A phenylalanine at the surface of an enzyme is an invitation. Here one stands beside a proline, both near the start of a helix, with a lysine one turn further on. Alongside runs a strand edge that mixes greasy side chains with an aspartate and a histidine. What should a binder bring to such a place?

The enzyme is an N-acetyltransferase from Enterococcus, perhaps only one domain of it, and the binder is a nanobody. Structures and outcomes alike are computed here; nobody has measured whether any of these designs binds.

The target's sequence: MAFVEEKNRFIAMNDAQEVMGEITYSPAGEHLWIIDHTQVNDQFRGQKVGNQLVEHLASEARNRKKKILPLCPFAKKITENDFENYQDILH

The nanobody we start from, our first template: QVQLVESGGGLVQAGGSLRLSCAASGFTFPIDVVHWYRQAPGKEREWVAAIIISLDETHYADSVKGRFTISRDNAKNTVYLQMNSLKPEDTAVYYCNVKAQVSYTRSEDYWGQGTQVTVSA

Here is the predicted structure of the unmutated complex.
Amino acid sequence: MAFVEEKNRFIAMNDAQEVMGEITYSPAGEHLWIIDHTQVNDQFRGQKVGNQLVEHLASEARNRKKKILPLCPFAKKITENDFENYQDILH
Amino acid sequence: QVQLVESGGGLVQAGGSLRLSCAASGFTFPIDVVHWYRQAPGKEREWVAAIIISLDETHYADSVKGRFTISRDNAKNTVYLQMNSLKPEDTAVYYCNVKAQVSYTRSEDYWGQGTQVTVSA
């Protein structure tokens, strides 16, 4: 699974270059990313694509010294269920 | 159906003030974040400010900090952008944007049609 960055989004792709899902965010100032959308294409459900999208966005936020605020309910649940992994960057 | 309507734009002299309104109607799901964006002719749309209702927080672009204030009316689905000490570079069409969760995994973007703000030297 590979990730492609576009303006304010990350796209998950498989080795066949099929889009598996995406996560979008809205910058709010210099230090905050608001996670507003997490979508997994139906044919790839059950493969933890959504979890990996949230993990990738979080990794990129850390590298850029951003906090994250998951307003998308899916992302909110993932970060709450694995709070120890995300607590350093949760707003 | 679902509508976002901006109002309050106009022509103002540099140093003046305007208050923009973003009125939301027809939403059947909670609105938690409202953004203001602006777009000057020939430029990309830029983020201006956000209110995060659940946290009672406001955030601003550096270019507008100290001059603009975002607020909301608790009794209405209306968000305001108070713009003070306006400069010619603030001239743009101002848009409000609402992201609303329509399902557990999906949100949708809603945009108003914009309101023109023109600041003369």
């Amino acid at each position: 699974m590979a990730f492609v960055e576009e303006k304010n989004r990350f796209i998950a792709m498989n080795d066949a270059q099929e889009v598996m899902g995406e996560i979008t965010y809205s910058p709010a100032g210099e230090h905050l990313w608001i996670i507003d959308h997490t979508q997994v294409n139906d044919q790839f459900r059950g493969q933890k694509v959504g979890n990996q999208l949230v993990e990738h966005l979080a990794s990129e936020a850390r590298n850029r010294k951003k906090k994250i605020l998951p307003l998308c309910p899916f992302a909110k649940k993932i970060t709450e269920n694995d709070f120890e992994n995300y607590q350093d960057i949760l707003h | 159906q679902v509508q976002l309507v901006e109002s309050g734009g106009g022509l103002v002299q540099a140093g003046g003030s305007l208050r923009l309104s973003c009125a939301a109607s027809g939403f059947t799901f909670p609105i938690d974040v409202v953004h203001w964006y602006r777009q000057a002719p020939g430029k990309e749309r830029e983020w201006v400010a956000a209110i995060i209702i659940s946290l009672d927080e406001t955030h601003y672009a550096d270019s507008v900090k100290g001059r603009f204030t975002i607020s909301r009316d608790n009794a209405k689905n209306t968000v305001y952008l108070q713009m003070n000490s306006l400069k010619p570079e603030d001239t743009a069409v101002y848009y409000c944007n609402v992201k609303a969760q329509v399902s557990y995994t999906r949100s949708e973007d809603y945009w108003g049609q914009g309101t023109q703000v023109t600041v003369s030297a």

Residues are counted straight along each chain, not by an antibody scheme. The phenylalanine is F74, its neighbours are P73 and K77, and the strand residues include L69, I34, D36 and H37. The nanobody reaches them mostly through CDR3, with CDR2 and V33 of CDR1 alongside. We change one binder residue at a time, always on the current template.

Begin at F74 itself. Y104, in the binder's CDR3, faces it. How does predicted affinity change with the swap Y104W? It holds steady, so the template stays. The tyrosine packs on P73, F74 and K77 and shares a backbone-to-backbone hydrogen bond with F74. The tryptophan keeps all three packing contacts but loses that hydrogen bond, and R106 of the binder no longer packs on H37. Probably one large aromatic ring does the other's work here.

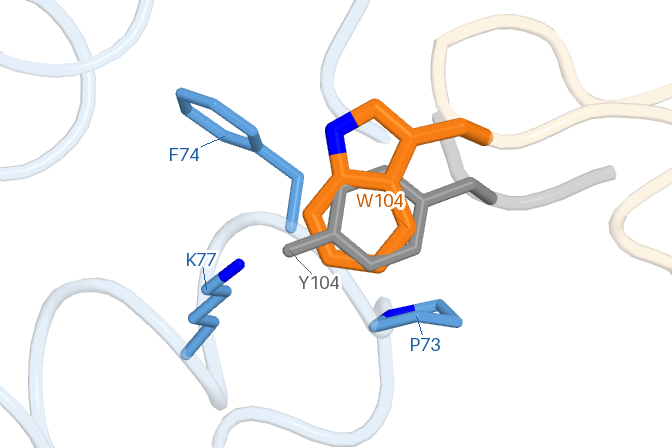
Y104W, with the old side chain in gray, the new one in orange and the target's P73, F74 and K77 in blue. These views use one predicted model apiece and draw its polar contacts as dashes; the text counts only contacts that most of the models share.

At the far end of CDR3 sits S107, beside D36 and H37. How would you characterise the impact of S107Q on the modelled bound state? It is essentially unaltered, and the template stands. The serine's side chain hydrogen-bonds to the backbone of D36 and to H37, and its own backbone also bonds to H37. The glutamine's side chain still bonds to H37 and packs on it, while its backbone now pairs with R9 and E22. Elsewhere K99 gains a hydrogen bond to S26, but V33 loses L71 and Y104 loses K77. Gains and losses plausibly cancel, since both residues are polar and uncharged.

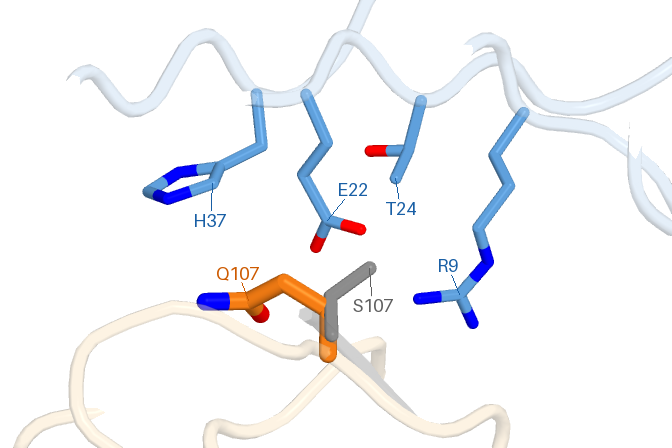
S107Q, the old binder laid onto the new pose, with the target's R9, E22, T24 and H37.

One place back is R106, whose long side chain lies on H37. Does R106M improve the predicted fit with the target? No, the fit is unchanged, and the template is kept. Methionine gives up the positive charge and makes only slight contact with H37, and Y104 drops its contact with K77. That this costs nothing suggests the charge of R106 is not essential.

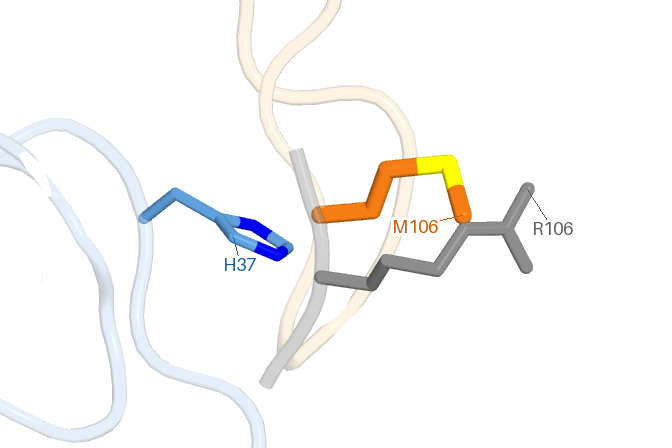
R106M beside the target's H37.

Q101, also in CDR3, lies over the loop at L71 and C72. Does Q101F strengthen or weaken the predicted complex? It does neither, so we carry on with the same template. The glutamine's side chain hydrogen-bonds to the backbone of L71 and packs on P73. Phenylalanine cannot make that side-chain bond, but it spreads over D36, L71, C72 and P73. A likely reading is that wider packing pays for the lost hydrogen bond, and no more than pays.

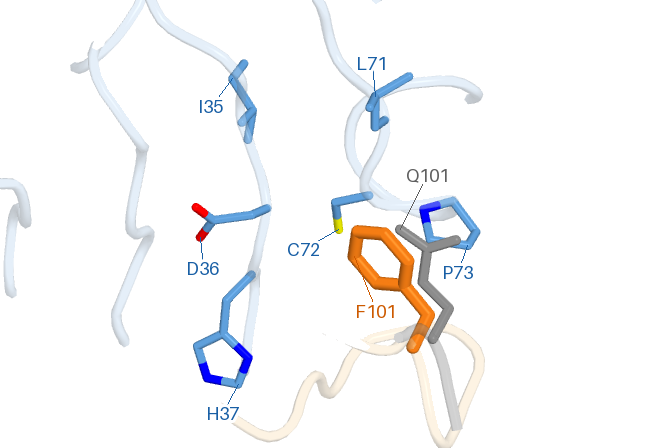
Q101F among the target's I35, D36, H37, L71, C72 and P73.

Now a residue away from the interface: F29, in CDR1, which has no steady contact with the target. If we made the swap F29H, would predicted binding suffer? No, it would improve, and plainly enough that F29H joins the template. The histidine doesn't touch the target steadily either, so the contacts do not explain the gain. An effect within CDR1 is possible, but nothing here shows one.

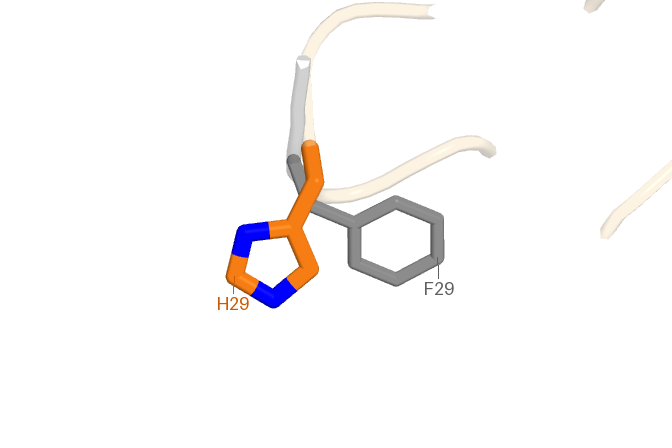
F29H in CDR1, where no target residue is close enough to be drawn.

With H29 in place, turn to K99, the CDR3 lysine that meets D36. What does K99T do to predicted affinity? It falls, and the lysine stays. K99 packs on D36 and forms a salt bridge with it; threonine, short and uncharged, scarcely reaches the aspartate. The simplest inference is that an acid on the target is left without its partner.

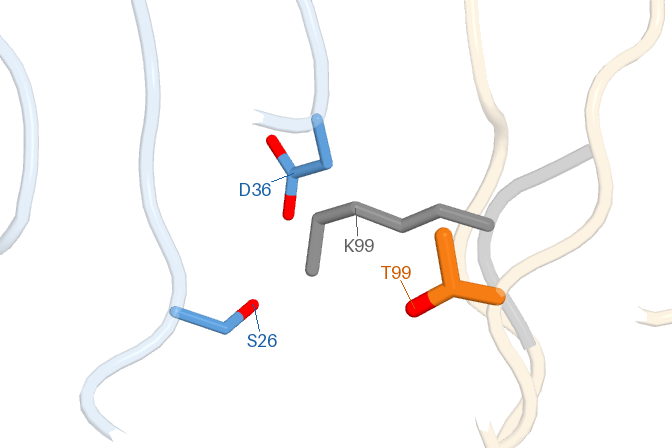
K99T near the target's S26 and D36.

H59, at the end of CDR2, rests on A28 and L32. How does H59L affect the predicted bound state? It leaves it much as it was, and the template does not move. You might expect leucine to suit these greasy neighbours, yet it makes only light contact with A28, L32, I34 and H91. Perhaps a wider but looser set of touches is worth about as much as the histidine's narrower packing.

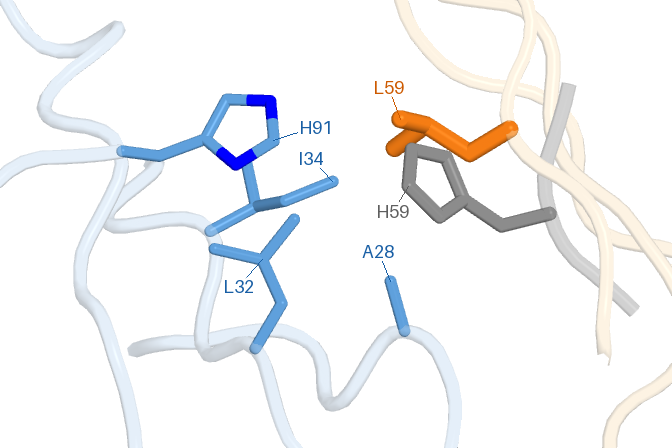
H59L with the target's A28, L32, I34 and H91.

L55, also in CDR2, packs on L69. Does L55R make the two surfaces more complementary? No, predicted binding worsens, so the leucine is retained. The arginine finds no steady contact with the target at all, and across the interface Y104 loses its packing on P73. A charged side chain is a poor substitute for a greasy one against a leucine, which probably accounts for at least part of the loss.

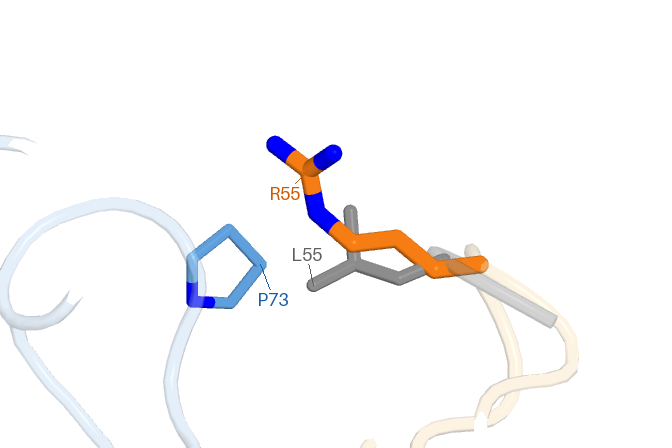
L55R, the old binder laid onto the new pose, with the target's P73.

Back to position 106, where the arginine now packs on both H37 and Q39. Does R106A strengthen or weaken the complex? It weakens it, by prediction, and the template keeps its arginine. Alanine only grazes H37 and loses Q39. K99 picks up a hydrogen bond to S26, but that does not make up the difference. Since methionine was tolerated here, the trouble is more likely lost length than lost charge.

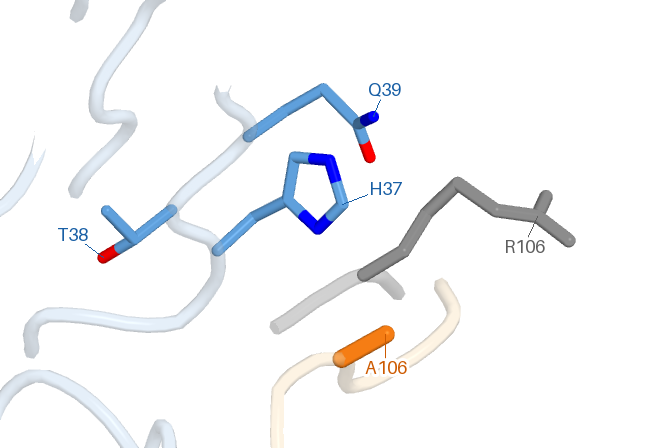
R106A near the target's H37, T38 and Q39.

H35 lies at the end of CDR1 and only lightly touches S26 and I34. If it became aspartate, H35D, would binding suffer? Yes, and severely: the predicted drop is large, and the swap is dropped. The modelling no longer settles on a trustworthy arrangement of the two chains, so there are no new contacts to interpret. One may suspect the negative charge, placed near a greasy isoleucine, but that remains a suspicion.

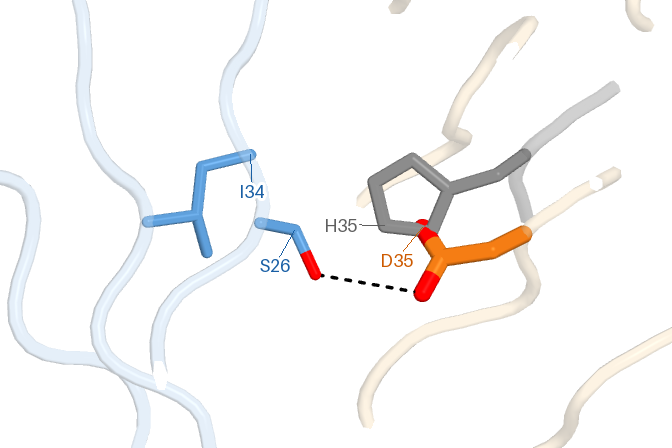
H35D with the target's S26 and I34.

E57, in CDR2, hydrogen-bonds to H91, near the target's C-terminal end. What becomes of predicted affinity with E57T? It falls, and the glutamate remains. Threonine makes no steady contact with the target, and the nanobody settles in a different pose. Threonine is shorter and has no charge, so losing the link to H91 probably matters, though the shift in pose blurs the cause.

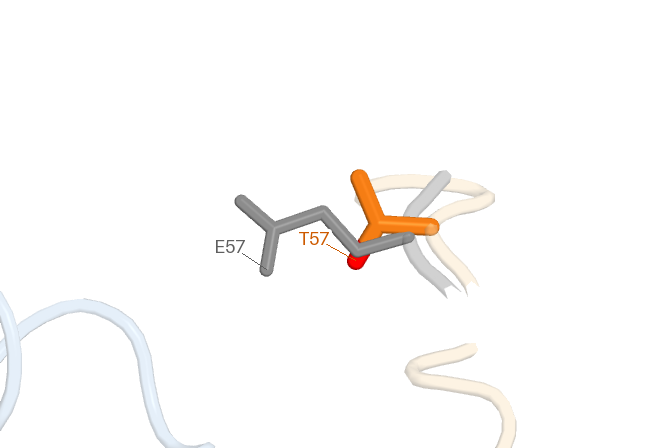
E57T, the old binder laid onto the new pose, with no target residue close enough to be drawn.

V33, in CDR1, is a small greasy residue packed on L71. How would you describe the effect of V33H on the bound state? It is destabilised, according to the model, and valine stays. The histidine turns to D36, packing on it and hydrogen-bonding to its backbone, while the contact with L71 goes and the whole pose changes. New polar contacts evidently don't guarantee a better complex; the bulkier, more polar ring may simply not fit where valine did.

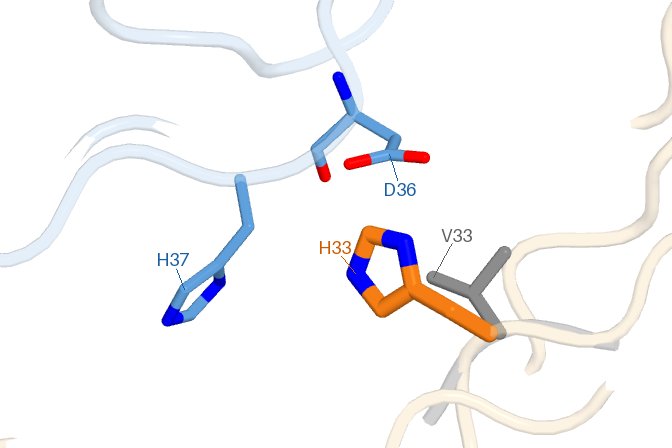
V33H, the old binder laid onto the new pose, with the target's D36 and H37.

Would something bulky but greasy do better there? Does V33W improve complementarity? No, predicted binding worsens again, and the template is unchanged. Tryptophan keeps L71 and adds D36 and C72, yet the pose shifts once more. More contact, poorer result: the likeliest common thread with histidine is size.

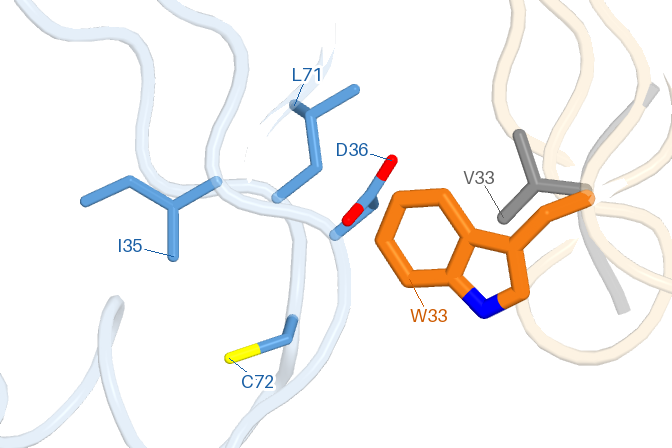
V33W, the old binder laid onto the new pose, with the target's I35, D36, L71 and C72.

Consider R106 once more, this time keeping the charge. Does R106K strengthen the predicted complex, or weaken it? Neither, so the arginine stays by default. Lysine touches H37, T38 and Q39 only lightly, where arginine packs on H37 and Q39, and K99 gains a hydrogen bond to S26. Like methionine, lysine is long and flexible, which seems to be enough.

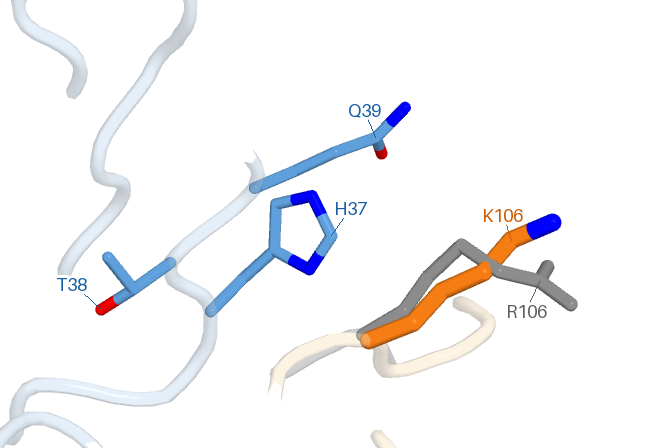
R106K with the target's H37, T38 and Q39.

Return to Q101, which in the present template packs on P73 alone. If it became arginine, Q101R, would binding suffer? No, it would improve, and by a large predicted margin; Q101R enters the template beside F29H. The arginine's side chain hydrogen-bonds to the backbone of D36 and packs on C72 as well as P73, and E57 now packs on H91. A plausible reason is that arginine is long and polar enough to pack and hydrogen-bond at once, whereas phenylalanine could only pack.

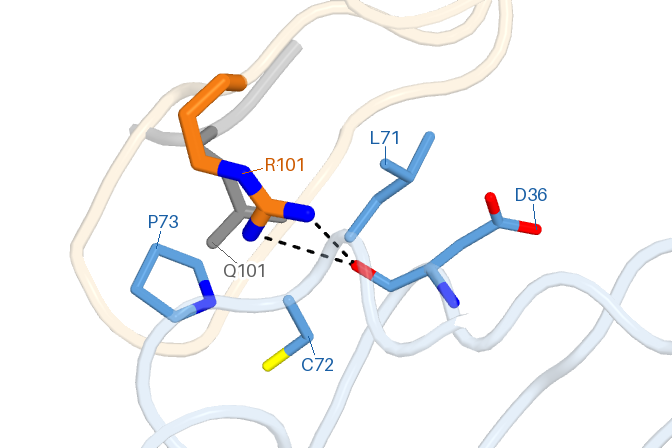
Q101R among the target's D36, L71, C72 and P73.

On this new template, look again at Y104. What does Y104F do to predicted affinity? It holds steady, and the tyrosine stays. Phenylalanine packs on P73 and F74, adds K77, and keeps the backbone-to-backbone hydrogen bond with F74. The only thing removed is the hydroxyl, which therefore seems to contribute little.

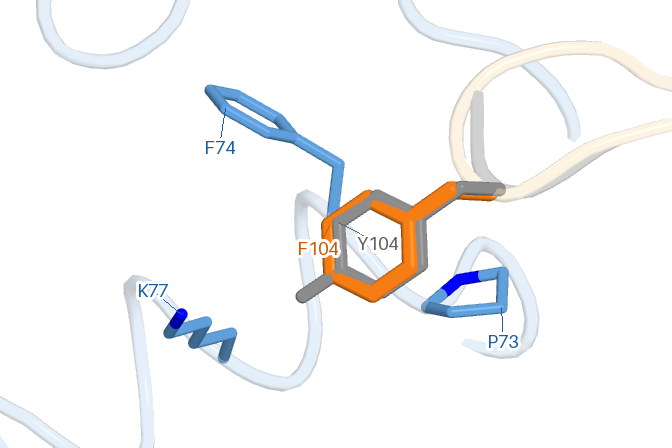
Y104F against the target's P73, F74 and K77.

So the best design is the starting nanobody with two swaps, F29H and Q101R, and its predicted gain over the start is large: QVQLVESGGGLVQAGGSLRLSCAASGFTHPIDVVHWYRQAPGKEREWVAAIIISLDETHYADSVKGRFTISRDNAKNTVYLQMNSLKPEDTAVYYCNVKARVSYTRSEDYWGQGTQVTVSA

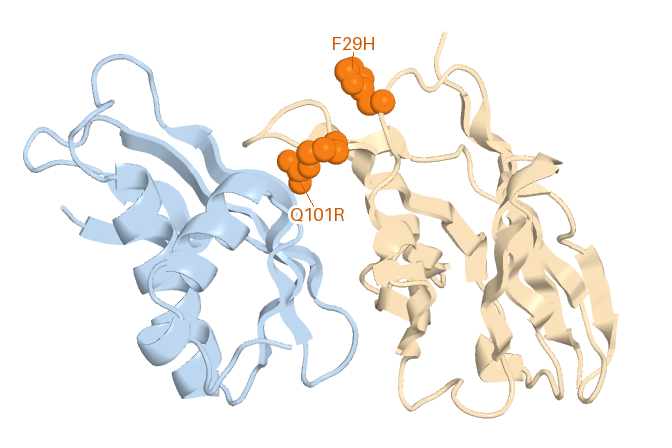
The whole complex, target in pale blue and nanobody in pale orange, with the side chains changed from the start, F29H and Q101R, as orange spheres.

What, then, does this target want from a binder? At P73 and F74 the predictions favor a large aromatic side chain at 104: tyrosine, tryptophan and phenylalanine serve about equally. Over the neighbouring loop they favor arginine at 101, which reaches the backbone of D36 while packing on C72 and P73. Phenylalanine there brought no gain, though it was tried before F29H was in place, so the comparison is not quite even.

Near D36 they favor keeping lysine at 99 over a short, neutral threonine. Beside H37, position 106 wants length more than charge: arginine, lysine and methionine rank alike, and alanine falls behind. Position 107 accepts serine or glutamine, both polar.

On the greasy side, keep leucine at 55 against L69, and avoid arginine there. Keep valine at 33 against L71; both larger rings cost predicted affinity, even when they touched more of the target. Position 59 is tolerant, taking histidine or leucine. Glutamate at 57 looks worth keeping for H91, with the caution that its replacement also moved the pose. Avoid aspartate at 35, the most damaging swap of all.

And histidine at 29 is favored without an explanation from the contacts. Take it as a reminder that a residue which never steadily touches the target can still change the prediction.